A nanobody against a bacterial ArsR family regulator

The starting design is a 112-residue nanobody that lies across helices and loops of a bacterial ArsR family transcriptional regulator, using all three CDRs and part of its framework. Structures and outcomes alike come from computation, with no assay behind them.

Target sequence: MSKEEKIMTLHPQGKAGVNILKRRYDFIKDFFLKIVQEHGTITFEKLGDMAVDQLTESFDGKVLWYIVTVKLDLEVRGIIERIPKTSPHQLRMKN

Starting nanobody: EVQLVESGGGLVQAGGSLRLSCVASGISVGKYEMAWYRQPPGNERDWVATILEDVIEYADSVKGRFTVSRDNAKNTLYLQMNSLEPEDTATYYCWDSLDYIWGQGTLVTVSS

Residues are numbered sequentially along each chain, not by an antibody scheme. CDR1 meets the target's helical residues Phe44, Glu45, Asp49 and Leu64, while CDR2 covers target Trp65 and Val68. CDR3 reaches from the target's His11 loop past Lys71 and Leu72 to Arg82 and His89. Framework residues Tyr37, Trp47 and Trp102 rest on target Gln13 and Lys15. Each design is built on and compared with the best one so far, called the parent.

Changing Leu98 to Asp in CDR3 is predicted to impair binding severely. The leucine packs against target Phe44, Glu45 and His89, whereas the Asp design has no reliable placement. A likely reason is that a short, charged side chain covers the phenylalanine poorly and brings negative charge toward the glutamate.

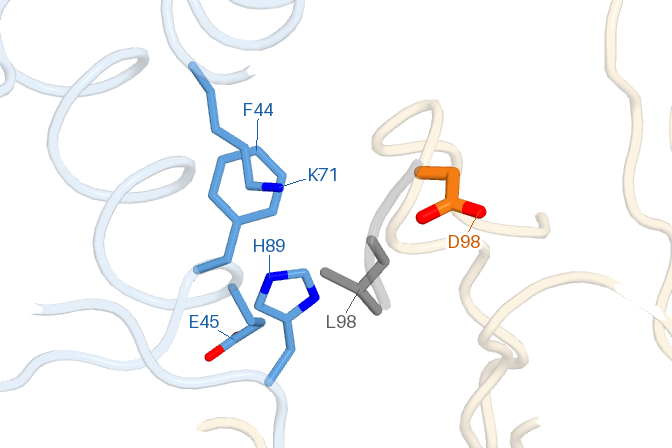
Leu98 to Asp near target Phe44, Glu45, Lys71 and His89, with the old side chain gray, the new one orange and target residues blue. Only one of the repeated predictions is pictured each time, with dashes for its possible hydrogen bonds; only those that persist from model to model count as bonds in the text.

With Lys31 to Gly in CDR1, the nanobody is predicted to bind far worse. The lysine forms a salt bridge with target Asp49 and lies along Leu64. Glycine keeps no lasting contact and the nanobody adopts a different pose, suggesting that this side chain helps position it.

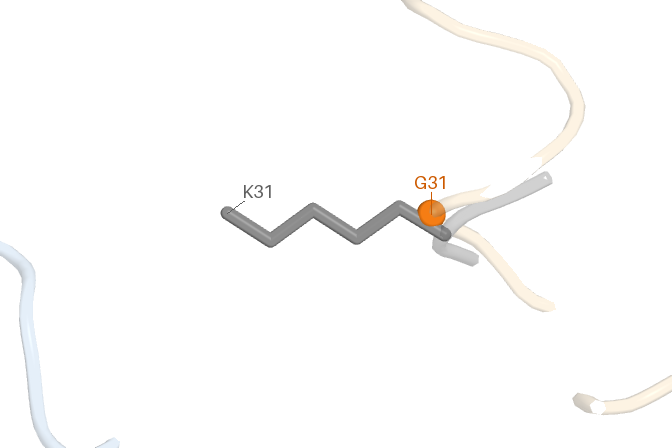
Lys31 to Gly, with the old binder laid onto the new pose and no target residue near enough to draw.

A design combining Thr50 to Glu and Leu98 to Gln underperforms badly in silico. In the parent, Thr50 of CDR2 touches target Lys15, and Leu98 sits on target Phe44, Glu45 and His89. The new complex is too uncertain to read. A polar residue at 98 may again be the trouble, but Glu50 could also contribute.

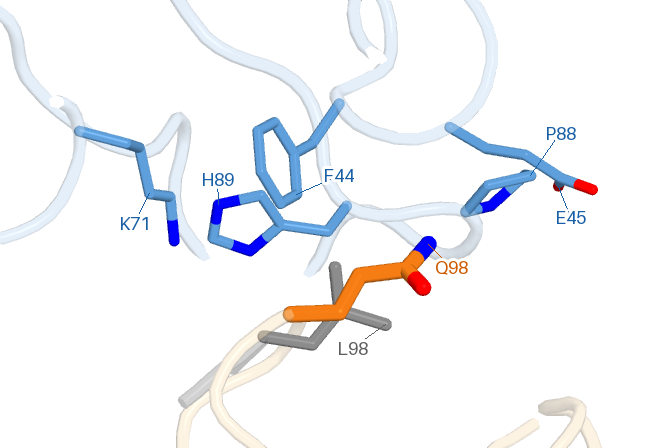
Leu98 to Gln beside target Phe44, Glu45, Lys71 and His89.

Ser97 to Asp together with Tyr100 to Glu is expected to hurt greatly. Ser97 hydrogen-bonds to target Lys71 through its backbone and touches Leu72, while Tyr100 packs on target Pro12, Leu72 and Arg82 and hydrogen-bonds to Glu75. Asp97 and Glu100 form salt bridges with target Lys71 and Arg82, respectively. However, Asp97 comes close to the like-charged target Glu75, binder Trp95 leaves target Pro12, and binder Asp99 loses its backbone bond to target Arg82. The new salt bridges apparently cannot offset these costs.

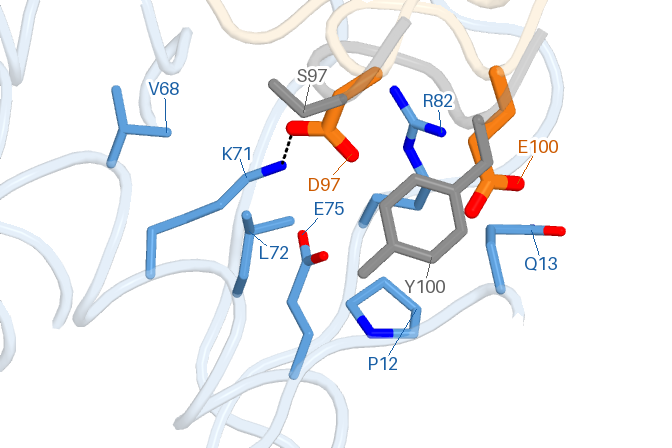
Ser97 to Asp and Tyr100 to Glu among target Pro12, Lys71, Leu72, Glu75 and Arg82.

Pairing Glu57 to Thr with Tyr100 to Lys is predicted to impair binding sharply. No dependable pose emerges. Threonine cannot keep Glu57's salt bridge to target Lys15, and lysine replaces a packed ring with a positive charge near target Lys71 and Arg82. Either could be responsible.

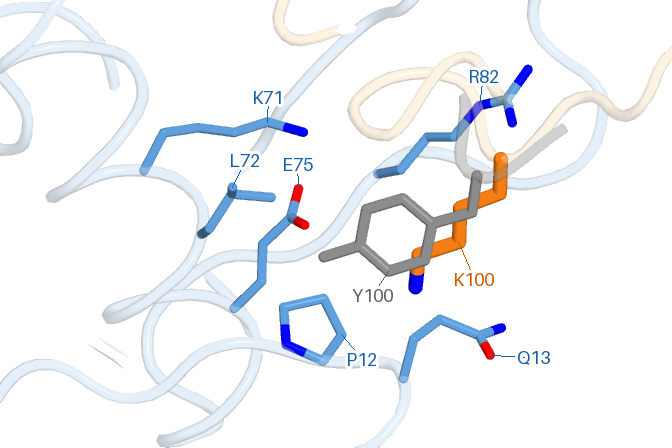
Tyr100 to Lys near target Pro12, Lys71, Leu72, Glu75 and Arg82.

Substituting Val55 to Thr in CDR2 is predicted to improve binding. Valine packs against target Trp65, while the similarly shaped threonine, with a hydroxyl in place of one methyl, only grazes it. The contacts do not explain the gain. This design becomes the parent.

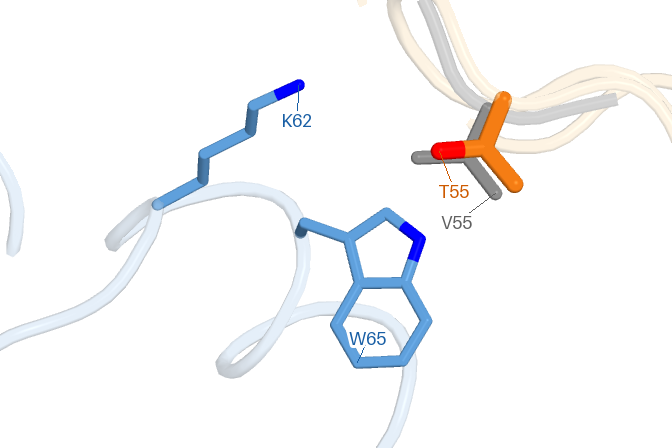
Val55 to Thr beside target Lys62 and Trp65.

The design with Asp99 to Glu and Tyr100 to Glu outperforms that parent in silico. Glu99, one methylene longer, keeps the backbone bond to target Arg82 and adds a salt bridge to it. It also packs on target Pro88 and His89 and hydrogen-bonds to the His89 backbone. Glu100 gives up the tyrosine's packing on target Pro12, Leu72 and Arg82 but pairs with Lys71, despite the nearby Glu75.

Elsewhere, binder Thr55 now hydrogen-bonds to target Trp65 and binder Tyr32 reaches target Leu64 and Val68, although Ser97 loses its bond to target Lys71. Glu100 also appeared in the unfavorable Asp97 design, so its neighbors seem to matter: here each basic target residue has its own glutamate partner. Both substitutions are carried forward.

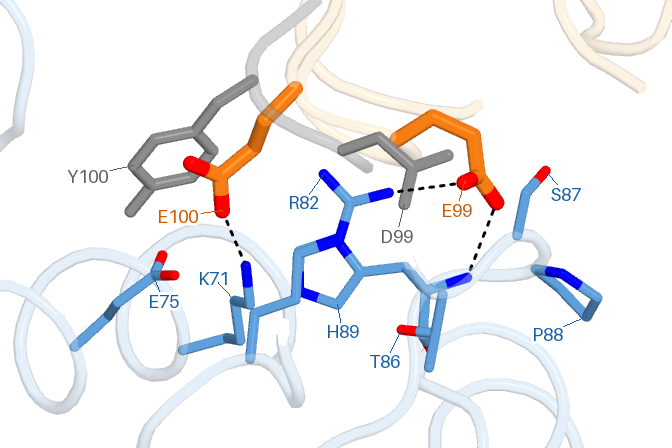
Asp99 to Glu and Tyr100 to Glu with target Lys71, Glu75, Arg82, Pro88 and His89.

Taking Glu100 to Phe is expected to hurt substantially. The ring touches target Pro12 but gives up the salt bridge to Lys71 and the contact with His89. Binder Tyr32 and Thr55 also lose their recent gains. Phenylalanine offers neither glutamate's charge nor tyrosine's hydroxyl, so this site appears to favor a suitable polar group.

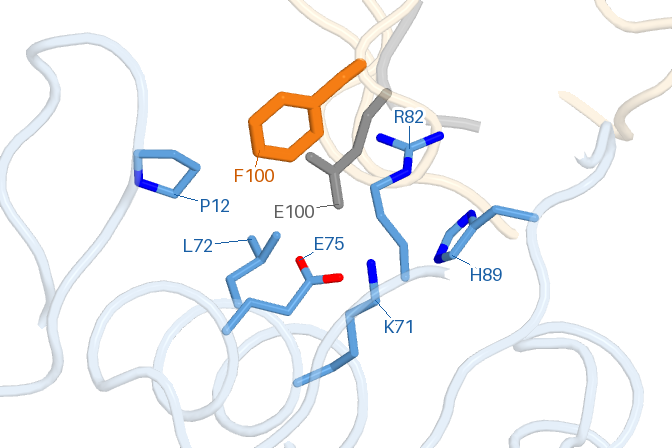
Glu100 to Phe near target Pro12, Lys71, Glu75, Arg82 and His89.

A design carrying Lys31 to Phe and Tyr32 to Glu is predicted to bind much worse. Phe31 packs on target Phe44, Glu45 and Leu64 but cannot pair with Asp49. Glu32 makes no persistent contact where the tyrosine covered target Phe44, Leu64 and Val68. The pair removes a positive charge and adds a negative one near an acidic stretch of the target, which plausibly outweighs the new packing.

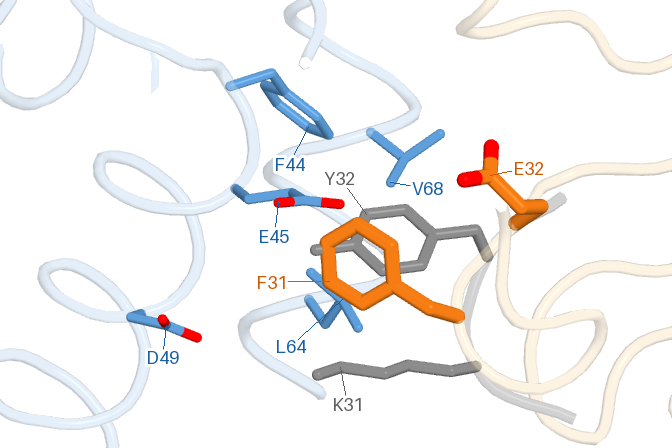
Lys31 to Phe and Tyr32 to Glu by target Phe44, Glu45, Asp49, Leu64 and Val68.

On its own, Glu33 to Arg in CDR1 underperforms by a wide margin in silico. The glutamate hydrogen-bonds to target His11. Arginine instead lies against target Val68 and bonds to Thr69, and binder Thr55 loses its bond to target Trp65. The longer, positive side chain finds partners, but they seem a poor exchange for the histidine.

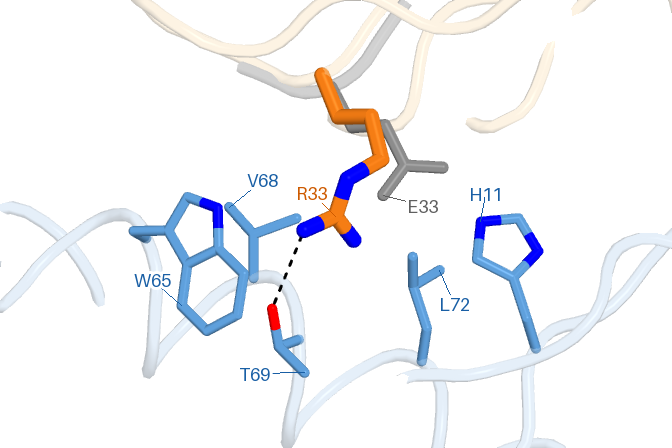
Glu33 to Arg among target His11, Trp65, Val68 and Thr69.

Tyr32 to Phe with Ser97 to Gly is predicted to impair binding heavily. Phe32 preserves the ring's contacts with target Phe44, Leu64 and Val68 and adds Glu45, while Gly97 loses only faint contacts with target Val68 and Leu72. Binder Lys31 leaves target Leu64 and gains a salt bridge to Glu45. These modest shifts hardly explain so large a drop, though glycine may loosen CDR3.

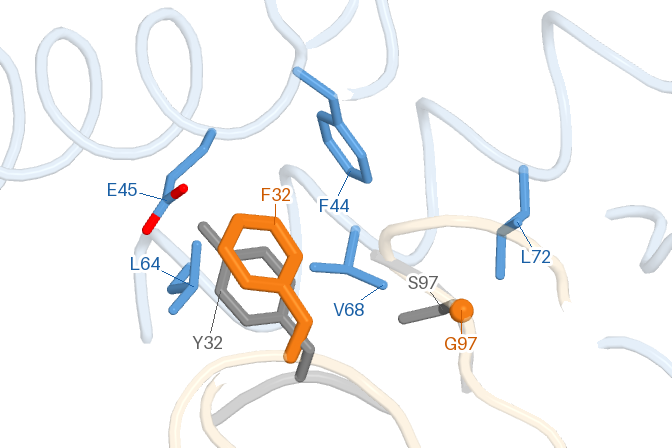
Tyr32 to Phe and Ser97 to Gly near target Phe44, Glu45, Leu64, Val68 and Leu72.

Combining Lys31 to Trp with Glu33 to Leu is expected to hurt severely. The nanobody has no convincing position on the target. These hydrophobic side chains can supply neither the salt bridge to target Asp49 nor the hydrogen bond to target His11, consistent with the earlier losses at both positions.

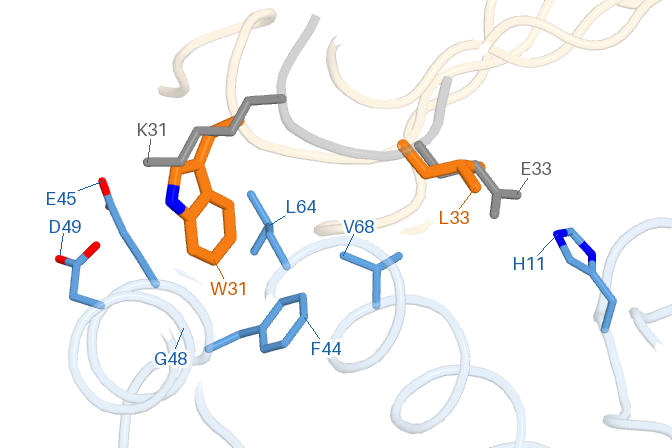
Lys31 to Trp and Glu33 to Leu with target His11, Phe44, Asp49 and Leu64.

With Thr55 to Val and Glu99 to Trp, the design is predicted to bind far worse. Val55 returns to packing on target Trp65 without a hydrogen bond. Trp99 retains the backbone bond to target Arg82 and the packing on Pro88 and His89, but loses the salt bridge and the bond to the His89 backbone. Packing alone may be insufficient at 99, although undoing the favorable Thr55 probably shares the blame.

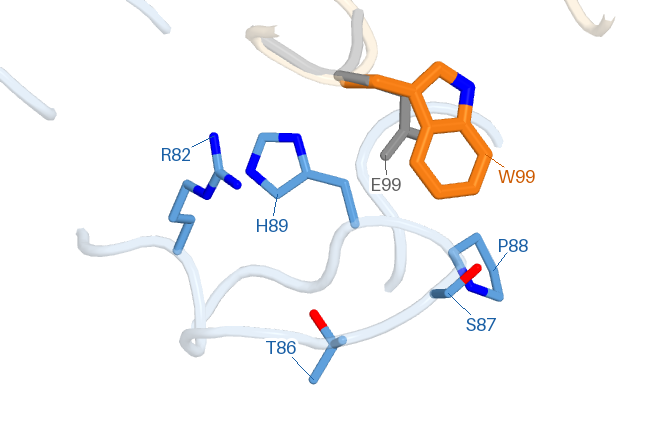
Glu99 to Trp beside target Arg82, Pro88 and His89.

The CDR2 pair Thr50 to Ile and Leu52 to Asn underperforms markedly in silico. Ile50 touches target Lys15 as threonine did. Leu52 spans target Trp65 and Val68, whereas Asn52 touches only the tryptophan. Hydrogen bonds from binder Tyr37 to target Gln13 and from binder Thr55 to target Trp65 also disappear. A polar amide seems ill suited to this hydrophobic patch, but its effect cannot be separated from that of Ile50.

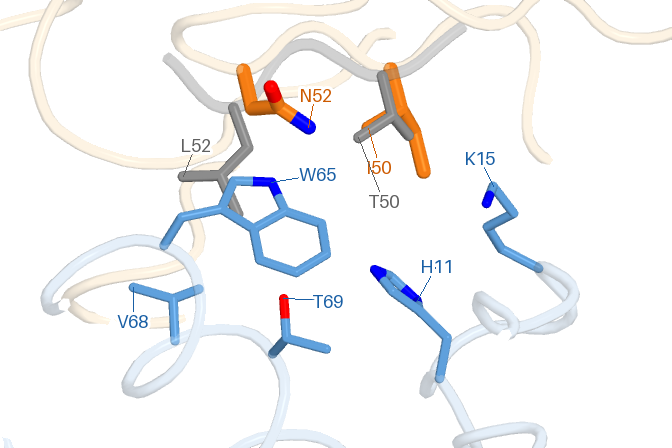
Thr50 to Ile and Leu52 to Asn near target Lys15, Trp65 and Val68.

Asp54 to Glu with Trp95 to Leu leaves predicted binding about the same. Glu54 preserves the salt bridge to target Lys62. Of the tryptophan's contacts with target His11, Pro12, Gln13 and Leu72, Leu95 keeps only Gln13. Neighbors may compensate, as binder Ser97 bonds to target Gln13 and binder Leu98 reaches target Leu72. The Thr55 hydrogen bond is lost here too, so its loss alone need not mean a large drop. The parent is retained.

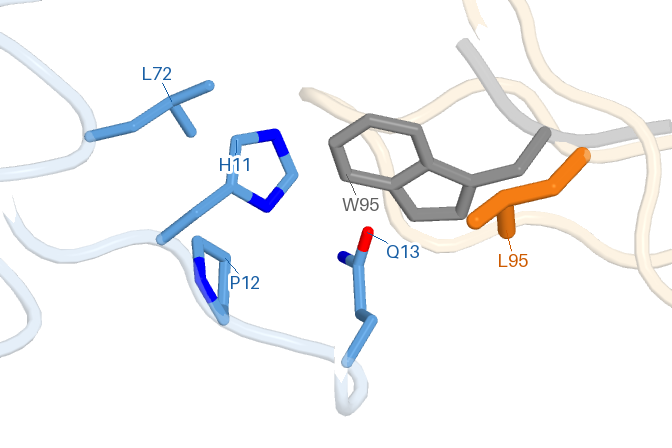
Trp95 to Leu by target His11, Pro12, Gln13 and Leu72.

Changing Glu57 to Ser and Leu98 to Ile is predicted to impair binding greatly. Ser57 loses the salt bridge to target Lys15 and finds no stable replacement. Ile98 keeps target Phe44 and a backbone bond to His89 but no longer touches Glu45. The missing charge at 57, the different branching at 98, or both may account for the result.

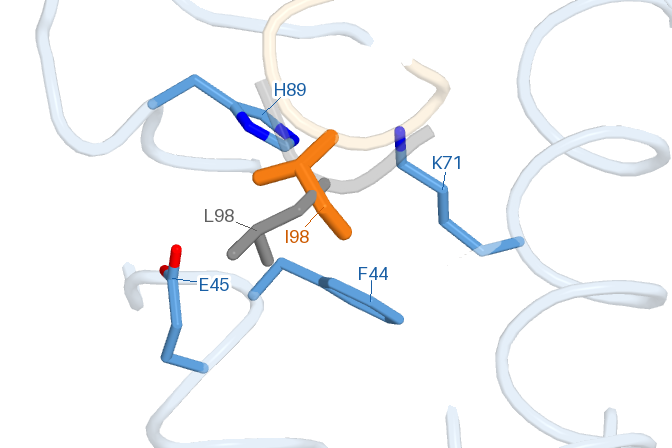
Leu98 to Ile beside target Phe44, Glu45, Lys71 and His89.

The single substitution Leu52 to Val is expected to hurt a great deal. Like asparagine, valine keeps target Trp65 and loses Val68. Nearby, binder Thr55 switches its hydrogen bond from target Trp65 to Lys62, and binder Thr50 leaves target Lys15. Since valine is also hydrophobic, leucine's reach and shape appear to matter as well.

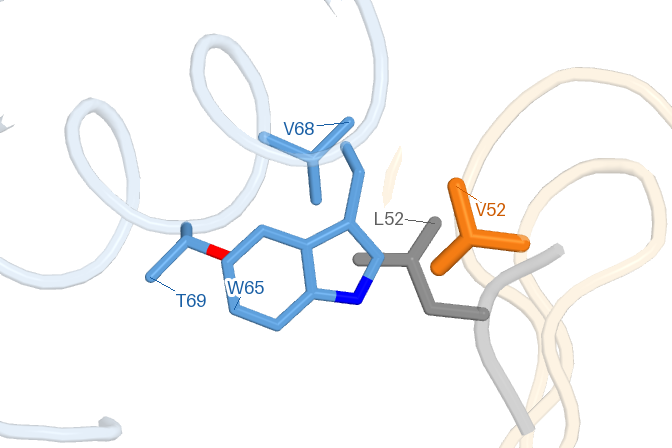
Leu52 to Val near target Trp65, Val68 and Thr69.

Leu52 to Val combined with Glu99 to Pro is predicted to bind much worse than the parent. This design yields no trustworthy pose. Val52 is already costly alone, and proline may add to the damage because it constrains CDR3 and lacks both the carboxylate and the backbone NH that could engage target Arg82 and His89.

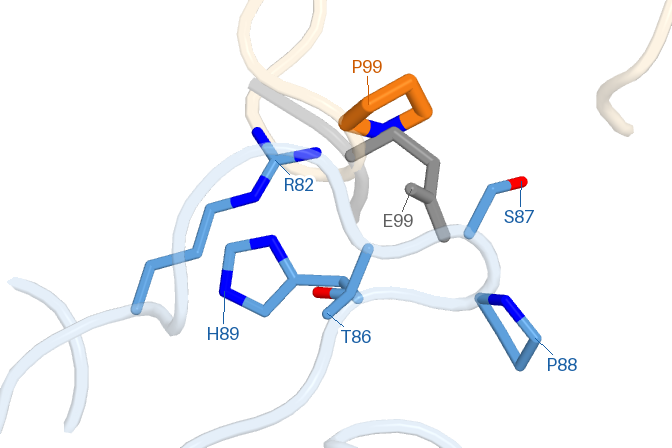
Glu99 to Pro beside target Arg82, Pro88 and His89.

Ser28 to Asp with Gly30 to Glu in CDR1 is expected to help. Neither position holds a lasting target contact before or after. Binder Ser97 regains its backbone bond to target Lys71, while binder Tyr32 loses target Leu64 and Val68. The contacts offer no clear explanation, though loop shape or longer-range electrostatics could be involved. Both substitutions are kept.

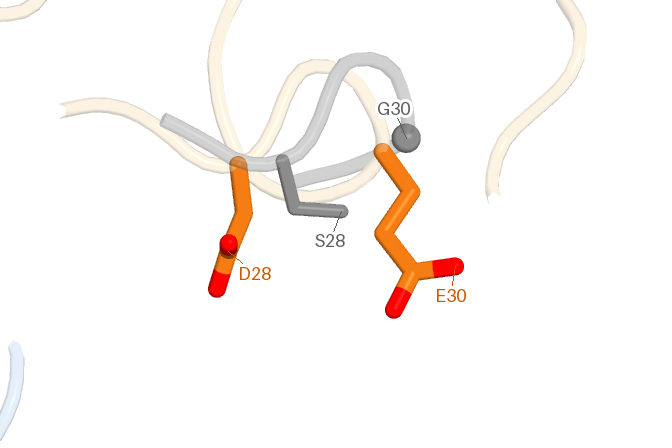
Ser28 to Asp and Gly30 to Glu, with no target residue near enough to draw.

This is the best design overall, predicted to bind far better than the start and with a confidently modelled interface. It carries Ser28 to Asp, Gly30 to Glu, Val55 to Thr, Asp99 to Glu and Tyr100 to Glu.

Final nanobody: EVQLVESGGGLVQAGGSLRLSCVASGIDVEKYEMAWYRQPPGNERDWVATILEDTIEYADSVKGRFTVSRDNAKNTLYLQMNSLEPEDTATYYCWDSLEEIWGQGTLVTVSS

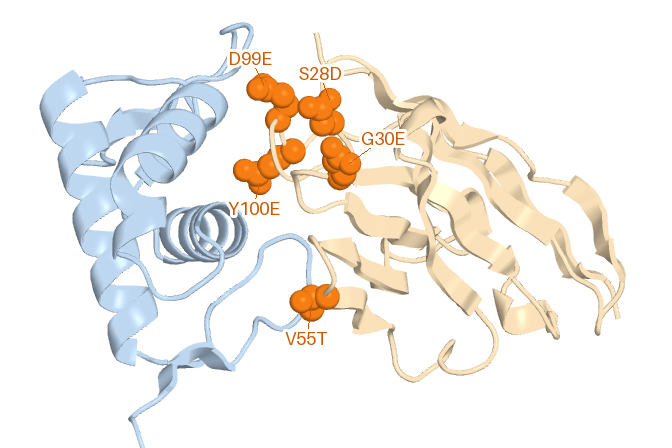
The whole final complex, with the target pale blue, the binder pale orange and side chains that differ from the start as orange spheres.

For this target, the predictions favor well-fitted hydrophobic side chains surrounded by specific polar partners. Binder Leu52 spans target Trp65 and Val68, with Thr55 alongside, while Leu98 and Tyr32 cover target Phe44. Binder Glu33 meets target His11, Glu57 pairs with target Lys15, and Glu100 pairs with target Lys71, supported by Glu99 against target Arg82, Pro88 and His89. Lysine is favored at binder position 31, although its salt bridge to target Asp49, like Glu99's to target Arg82, is absent from the final model. Acidic residues at binder positions 28 and 30 are favored as a pair, and Glu54 with Leu95 is tolerated.

The clearest things to avoid, each tried alone, are shortening Leu52 to Val, putting Asp at 98, removing the side chain at 31, reversing the charge at 33 and replacing Glu100 with Phe. Paired substitutions also caution, less directly, against changing Ser97 or giving up the acids at 57 and 99. A new salt bridge or an extra ring is seldom favored when it displaces the contacts that already hold the nanobody in place.